# Mutating a minibinder against a phage gp6-like head-tail connector protein

The target is a phage gp6-like head-tail connector protein from Bacillota.

Target sequence: MTDLVKVKKDFITLSSLSEEEAGKYESLIYMETEYINSLLKNDGDENKNTVVFLCAARAYYQYVLTNQSEGITSFKAGDVSYSIDTSSNLENAKAICNFAFEQCTSLIKDKGFAFEAV

Starting binder sequence: GSSSSEIQAALALAAFLIKRFAEGEDEDDEEDKEFARRILEFMREVAKGELAEVIDEVEKLVDKKS

Here is the predicted structure of the unmutated complex.
């Protein structure tokens, strides 16, 4: 099974939650991870970084969908700070999930609702 | 870009990459770098020419990890 510690780390980064707050979503993280793992063609792919990120991105999308909450609100690139518009968090989460899925299409069985719309 | 949500997705991914690569260990994982480059390509596509400076900075960070 995919390393849930790594999945939770990526989920925390996406959500900007504290580790303690992210702990409330361990069942969600487990559930999305188990689902994605059931779709993998090969056992050896479960800990690829793209699979870890897909699990986290899906958990993050479900988190935003059910919480209508804030995601990442700001960050730095070099010495420049940027702000993220929280009113777009659901669309952002969906775009990230679609991207994450595209990176995994060769690893995923040809069938599954998760491939069509998130 | 064509919509602010695509720009925000690119910004969220930039934040993710910066946190993962700038604050991570010295270790280099070719799988991590390959995945990061695919994320950068996506960011360029959704930003449609915007955020070039951010994307360039993140790319430099990813490429400097070895």
């Amino acid at each position: 099974m995919t390393d849930l510690v790594k999945v939770k780390k990526d989920f925390i980064t996406l959500s900007s939650l504290s580790e303690e707050e992210a702990g409330k979503y361990e069942s969600l993280i487990y559930m999305e991870t188990e689902y994605i793992n059931s779709l993998l063609k090969n056992d050896g792919d479960e800990n690829k970084n793209t699979v870890v990120f897909l699990c986290a991105a899906r958990a993050y999308y479900q988190y935003v969908l059910t919480n209508q909450s804030e995601g990442i609100t700001s960050f730095k690139a070099g010495d420049v700070s940027y702000s993220i518009d929280t009113s777009s968090n659901l669309e952002n989460a969906k775009a990230i999930c679609n991207f994450a899925f595209e990176q995994c299409t060769s690893l995923i069985k040809d069938k599954g609702f998760a491939f069509e719309a998130v | 870009g064509s919509s602010s949500s695509e720009i925000q997705a690119a910004l969220a991914l930039a934040a993710f990459l910066i946190k993962r690569f700038a604050e991570g260990e010295d270790e280099d994982d070719e799988e991590d770098k390959e995945f990061a480059r695919r994320i950068l390509e996506f960011m360029r596509e959704v930003a449609k020419g915007e955020l070039a400076e951010v994307i360039d900075e993140v790319e430099k960070l990813v490429d400097k990890k070895s």

All structures and effects on binding described here are computed predictions, not measurements.

## Variant 1

A15R replaces a small residue on binder helix 1 that rests against target Ile72 and Phe75. Predicted affinity is higher, and this becomes the working design. Arg15 keeps Phe75, reaches target Ser16, Thr73 and Ile84, and hydrogen-bonds to the backbone of target Thr13. Its length probably lets it bridge nonpolar and polar surfaces.

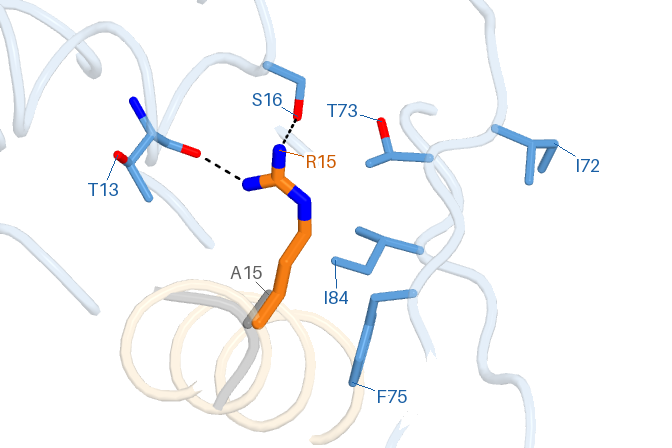
A15R, with the old side chain gray, the new one orange, and target residues including Thr13, Ser16 and Phe75 blue. Dashes in these pictures mark polar contacts in a single prediction; the text counts only contacts that most of the models share.

## Variant 2

A9P, L13M, F16L and E31R come together. On the target, Ala9 touches Asn92, Leu13 touches Ile96, Phe16 covers Asp10, Thr13, Leu14 and Phe53, and Glu31 meets Lys48 and hydrogen-bonds to the Asn49 backbone. The modelled interface deteriorates, so none is kept.

The binder shifts, its Gln8 leaves target Ile84 and Asp85, and Leu16 retains only target Asp10 and Phe53. Proline may distort the helix, and Arg31 may repel target Lys48, but these effects cannot be separated.

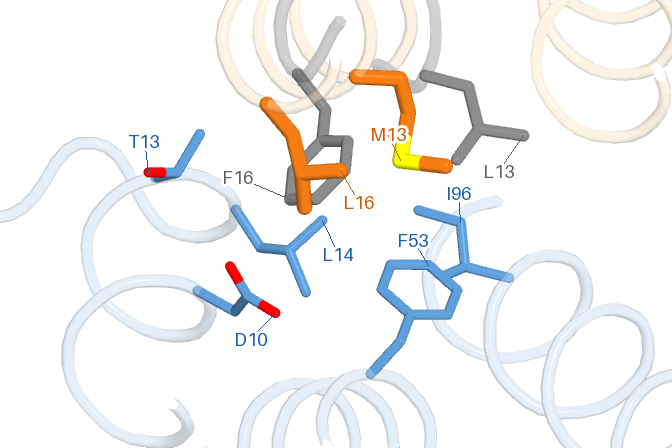
F16L and L13M beside target Asp10, Phe53 and Ile96.

## Variant 3

A9G, F16W and R38K alter the alanine against target Asn92, the ring over target Asp10, Thr13, Leu14 and Phe53, and the arginine against target Gln103. The predicted loss is large, and the working design stands. No reliable bound arrangement emerges, so contacts offer no explanation; a floppier helix or an oversized ring is conceivable.

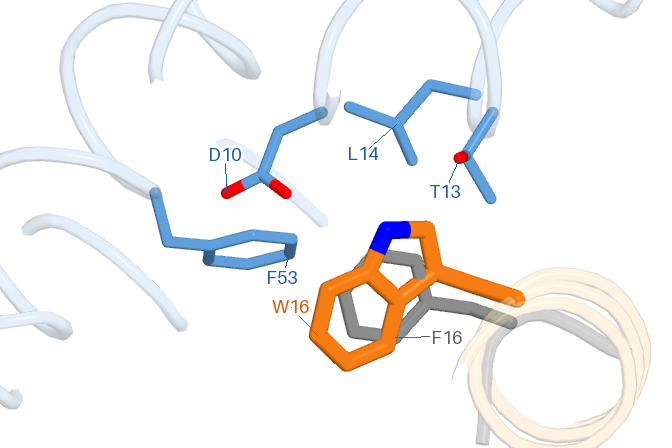
F16W with target Asp10, Thr13, Leu14 and Phe53.

## Variant 4

This variant combines L11K, F16Y, I18V and K48G. Leu11 lies on target Phe75, Tyr82 and Ile84, Phe16 beside target Asp10 and Phe53, and Ile18 on target Phe75 and Ala77; binder Lys48 has no lasting contact. It is expected to be a stronger binder, and all four carry forward.

Tyr16 keeps an aromatic ring while adding a hydrogen bond to target Asp10. Lys11 bonds to the backbone of target Ser83, and Val18 retains target Phe75. The new hydrogen bonds may contribute, though neither is isolated here.

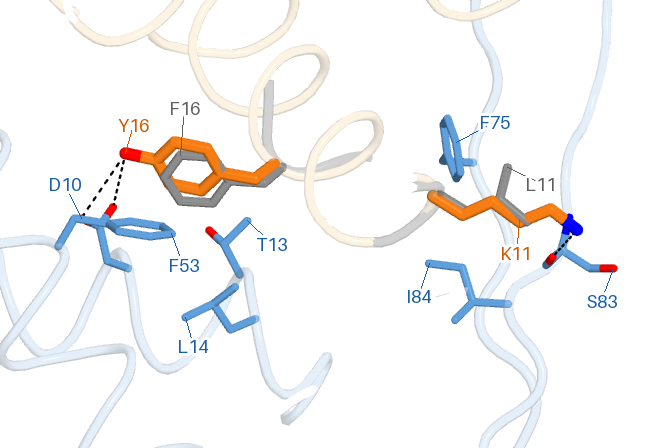
F16Y and L11K among target Asp10, Phe53, Ser83 and Ile84.

## Variant 5

Next are S5T, R15Q, Y16H and R20T. Ser5 touches target Glu91, Arg15 hydrogen-bonds to target Thr13 and Ser16, Tyr16 bonds to target Asp10, and Arg20 grazes target Asp10 and Asn49. Predicted affinity is much lower, and the set is dropped.

Gln15 stays on target Phe75 and Ile84 but loses the arginine's hydrogen bonds, while His16 bonds to target Thr13 instead of Asp10. Breaking the bridge at position 15 is one plausible cause.

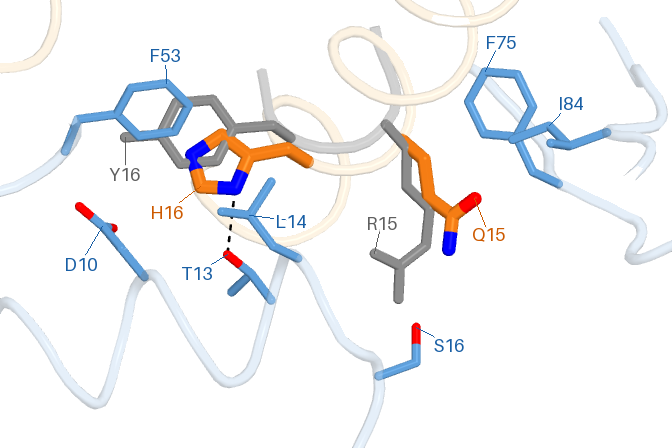
R15Q and Y16H near target Asp10, Thr13, Ser16 and Phe75.

## Variant 6

S5L alone replaces the serine against target Glu91. The result is a predicted loss, so Ser5 stays. Leu5 touches target Glu91 and also Ala95, and the added contact does not explain the outcome. Perhaps a bulky hydrocarbon is poorly suited beside a carboxylate.

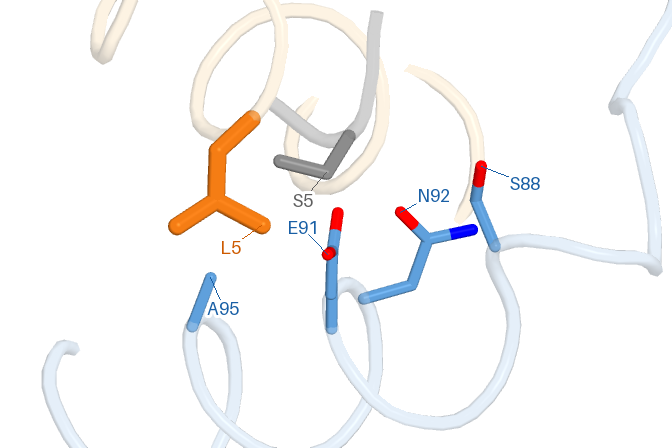
S5L with target Ser88, Glu91, Asn92 and Ala95.

## Variant 7

L13A, K19V and V54L change residues that touch, respectively, target Phe53 and Ile96, target Thr13, and target Phe75 and Tyr82. This is expected to be a weaker binder and is set aside. Val19 and Leu54 keep their partners, whereas Ala13 no longer reaches the target, making lost hydrophobic packing there a reasonable suspect.

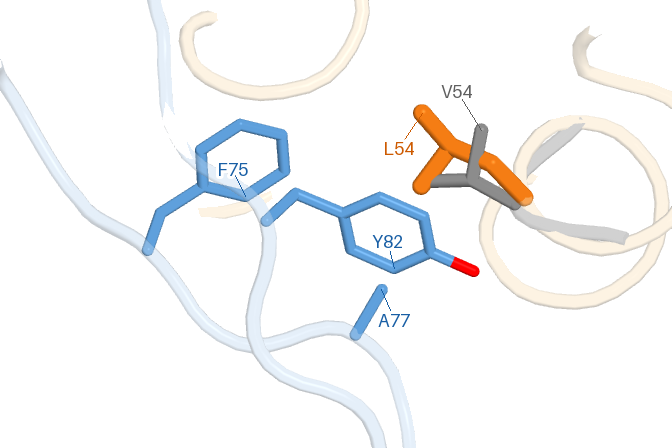
V54L beside target Phe75, Ala77 and Tyr82.

## Variant 8

The mutations are A10V, Y16H, V18I and V58I. Binder Ala10 has no regular partner, Tyr16 bonds to target Asp10, Val18 touches target Phe75, and Val58 brushes target Ala77. The modelled interface deteriorates sharply, leaving the working design unchanged.

His16 again bonds to target Thr13, while the other new residues make no persistent contact. Binder Leu13 and Arg38 lose target Ile96 and Gln103, so the extra bulk may disturb how the helices sit.

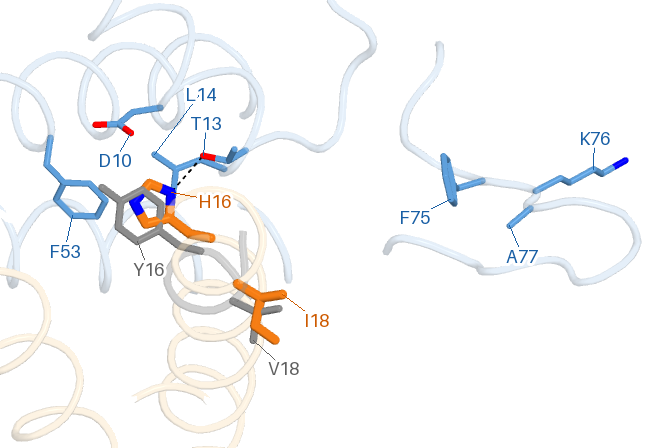
Y16H and V18I with target Asp10, Thr13, Phe53 and Phe75.

## Variant 9

Q8N and A9V accompany a return of V54L. Gln8 bonds to the backbone of target Asp85 and, like Ala9, touches target Asn92; Val54 meets target Phe75 and Tyr82. A predicted gain brings all three into the working design.

Asn8 now lies against target Ser88, Val9 adds target Ala95, and Leu54 keeps its aromatic partners. Closer packing along this target helix may outweigh the lost hydrogen bond. V54L has now accompanied both a loss and a gain, so its own effect is unclear.

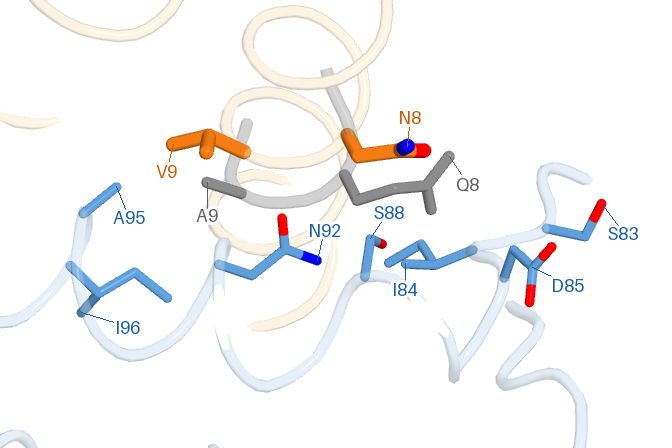
Q8N and A9V facing target Asp85, Ser88, Asn92 and Ala95.

## Variant 10

V9Y enlarges the residue against target Asn92 and Ala95. Predicted affinity is lower, and Val9 is retained. Tyr9 finds no new partners; elsewhere, Asn8 gains a backbone hydrogen bond with target Asp85 and Arg15 loses target Thr73. These mixed changes settle little, though the ring may be too large here.

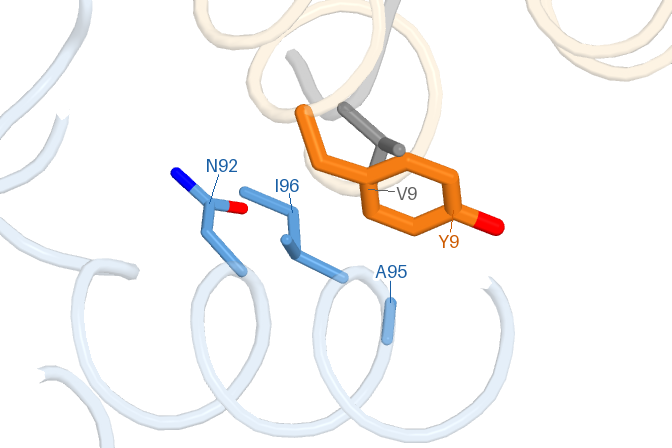
V9Y near target Asn92, Ala95 and Ile96.

## Variant 11

Y16H now appears alone, removing the hydroxyl bonded to target Asp10. Predicted affinity is essentially unchanged, and Tyr16 stays. His16 covers the same target residues and bonds to Thr13 instead, so either polar ring seems adequate. The large predicted losses in variants 5 and 8 therefore probably involve their other mutations, although the background differs.

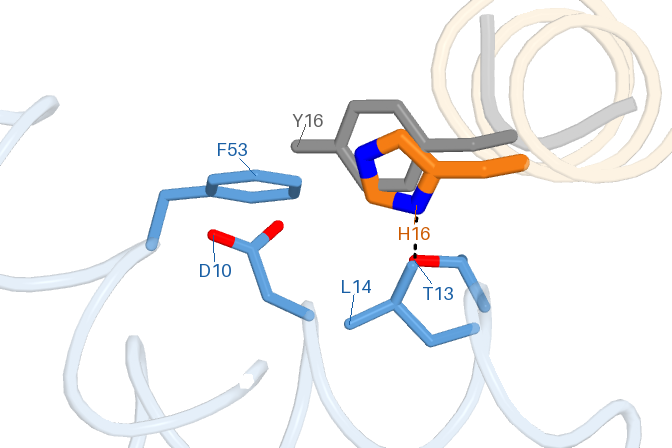
Y16H against target Asp10, Thr13, Leu14 and Phe53.

## Variant 12

S4K joins F35L, R38I and F42Y, the latter three on binder helix 2. Ser4 has no stable contact, Phe35 touches target Thr50, Phe53, Phe99 and Gln103, Arg38 skims target Thr50, Phe99 and Gln103, and Phe42 rests on target Phe99. The modelled interface improves, and all four are adopted.

Ile38 settles against target Phe99 and Gln103, Leu35 meets target Asn49 and Phe53, and Tyr42 keeps Phe99; Lys4 remains free. A better nonpolar fit around Phe99 is plausible, but the credit belongs to the group.

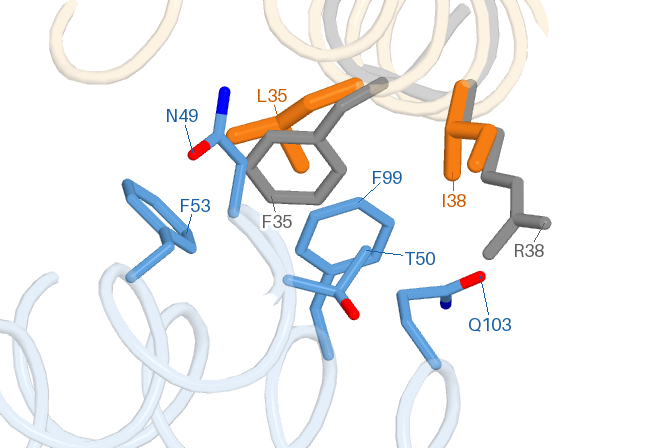
F35L and R38I with target Asn49, Phe53, Phe99 and Gln103.

## Variant 13

E57L replaces a glutamate on binder helix 3 that touches target Ala77 and Gly78. The variant is expected to be a weaker binder, so Glu57 remains. Leu57 keeps only Ala77, and binder helix 1 loses contacts with target Ser88 and Asn92. A polar residue may suit this edge better, or leucine may nudge the whole binder.

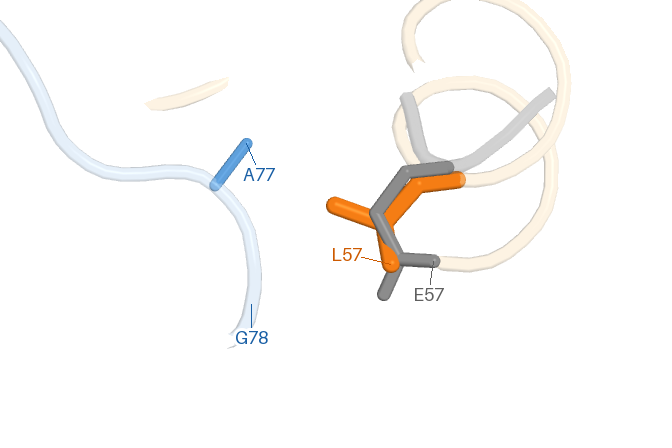
E57L beside target Ala77 and Gly78.

## Variant 14

Here the mutations are A14S, V18A, K19H and L35F. Ala14 and Val18 both touch target Phe75, Lys19 touches target Thr13, and Leu35 meets target Asn49 and Phe53. There is a large predicted loss, and nothing carries forward.

Ala18 loses target Phe75, Ser14 brings a hydroxyl to that ring, and binder Asn8 and Val9 lose target Ser88 and Asn92. Phe35 adds target Thr50, and His19 keeps its partner. Poorer hydrophobic cover for Phe75 may be part of the cause.

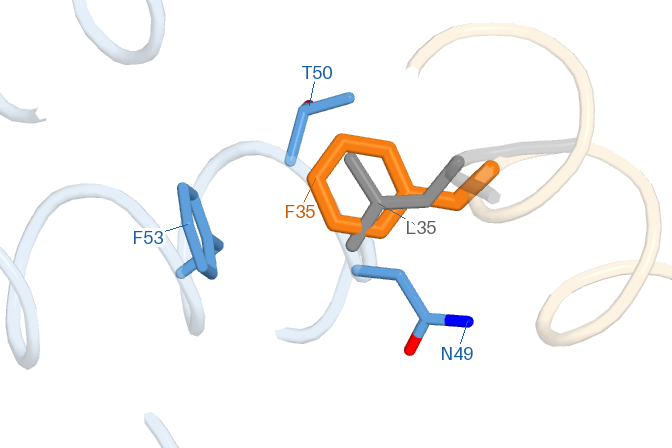
L35F among target Asn49, Thr50 and Phe53.

## Variant 15

D32Q, E45R and E50A replace acidic binder residues, of which only Asp32 steadily engages the target, by hydrogen-bonding to Asn49. Predicted affinity is higher, making this the working design. Gln32 preserves the bond, and Arg45 and Ala50 stay clear of the target. The contacts explain little; reduced negative charge might help.

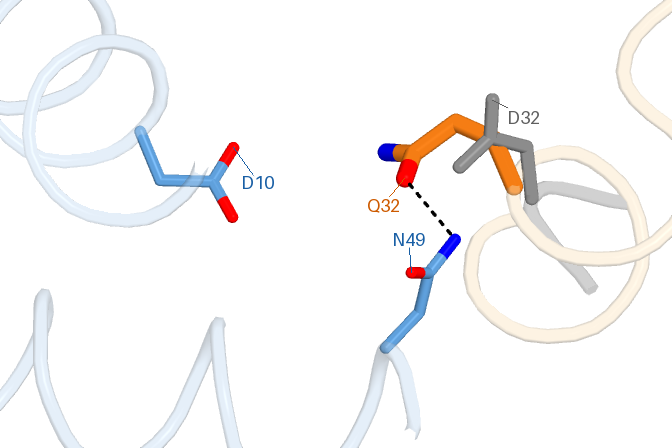
D32Q with target Asp10 and Asn49.

## Variant 16

K11L restores the original leucine where lysine touches target Ile84 and bonds to the Ser83 backbone. The modelled interface is about as good as before, and Lys11 stays. Leu11 lies against target Tyr82 and Ile84, apparently an even trade of hydrogen bonding for packing.

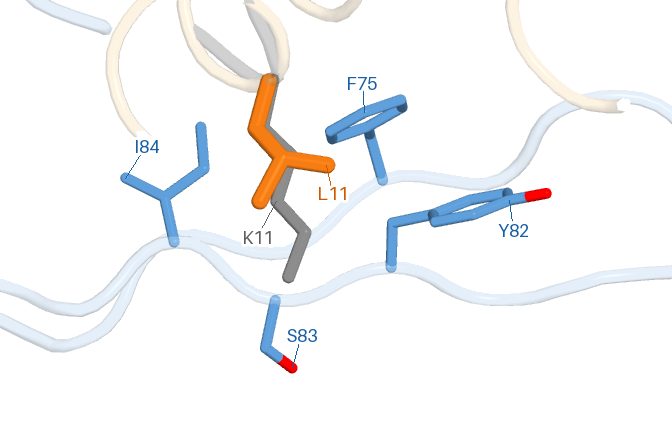
K11L near target Phe75, Tyr82, Ser83 and Ile84.

## What the target wants

Variant 15 is the best design overall, with a confidently modelled interface and much higher predicted affinity than the start.

Final binder sequence: GSSKSEINVAKALARYLVKRFAEGEDEDDEEQKELARIILEYMRRVAGGALAELIDEVEKLVDKKS

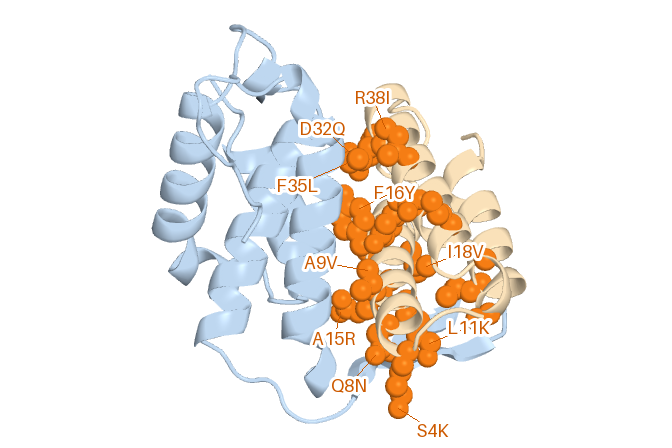
The final complex, with the target pale blue, the binder pale orange, and side chains that differ from the start as orange spheres.

On binder helix 1, the predictions favor arginine at 15, the only gain isolated to one mutation, spanning target Ser16 and Phe75. They favor a hydrogen-bonding ring at 16, tyrosine or histidine, near target Asp10 and Thr13. Position 11 accepts lysine or leucine.

Mostly on the evidence of combined mutations, they also favor nonpolar packing: binder Ala14, Val18 and Leu54 around target Phe75, Val9 and Leu13 against target Ala95 and Ile96, and Leu35, Ile38 and Tyr42 across target Phe53 and Phe99. Polar residues suit the edges, with Gln32 bonding to target Asn49, and a less acidic binder may help.

The predictions disfavor leucine at binder positions 5 and 57 and tyrosine at 9. Less certainly, they argue against proline or glycine at 9, leucine or tryptophan at 16, glutamine at 15, and alanine at 13 or 18.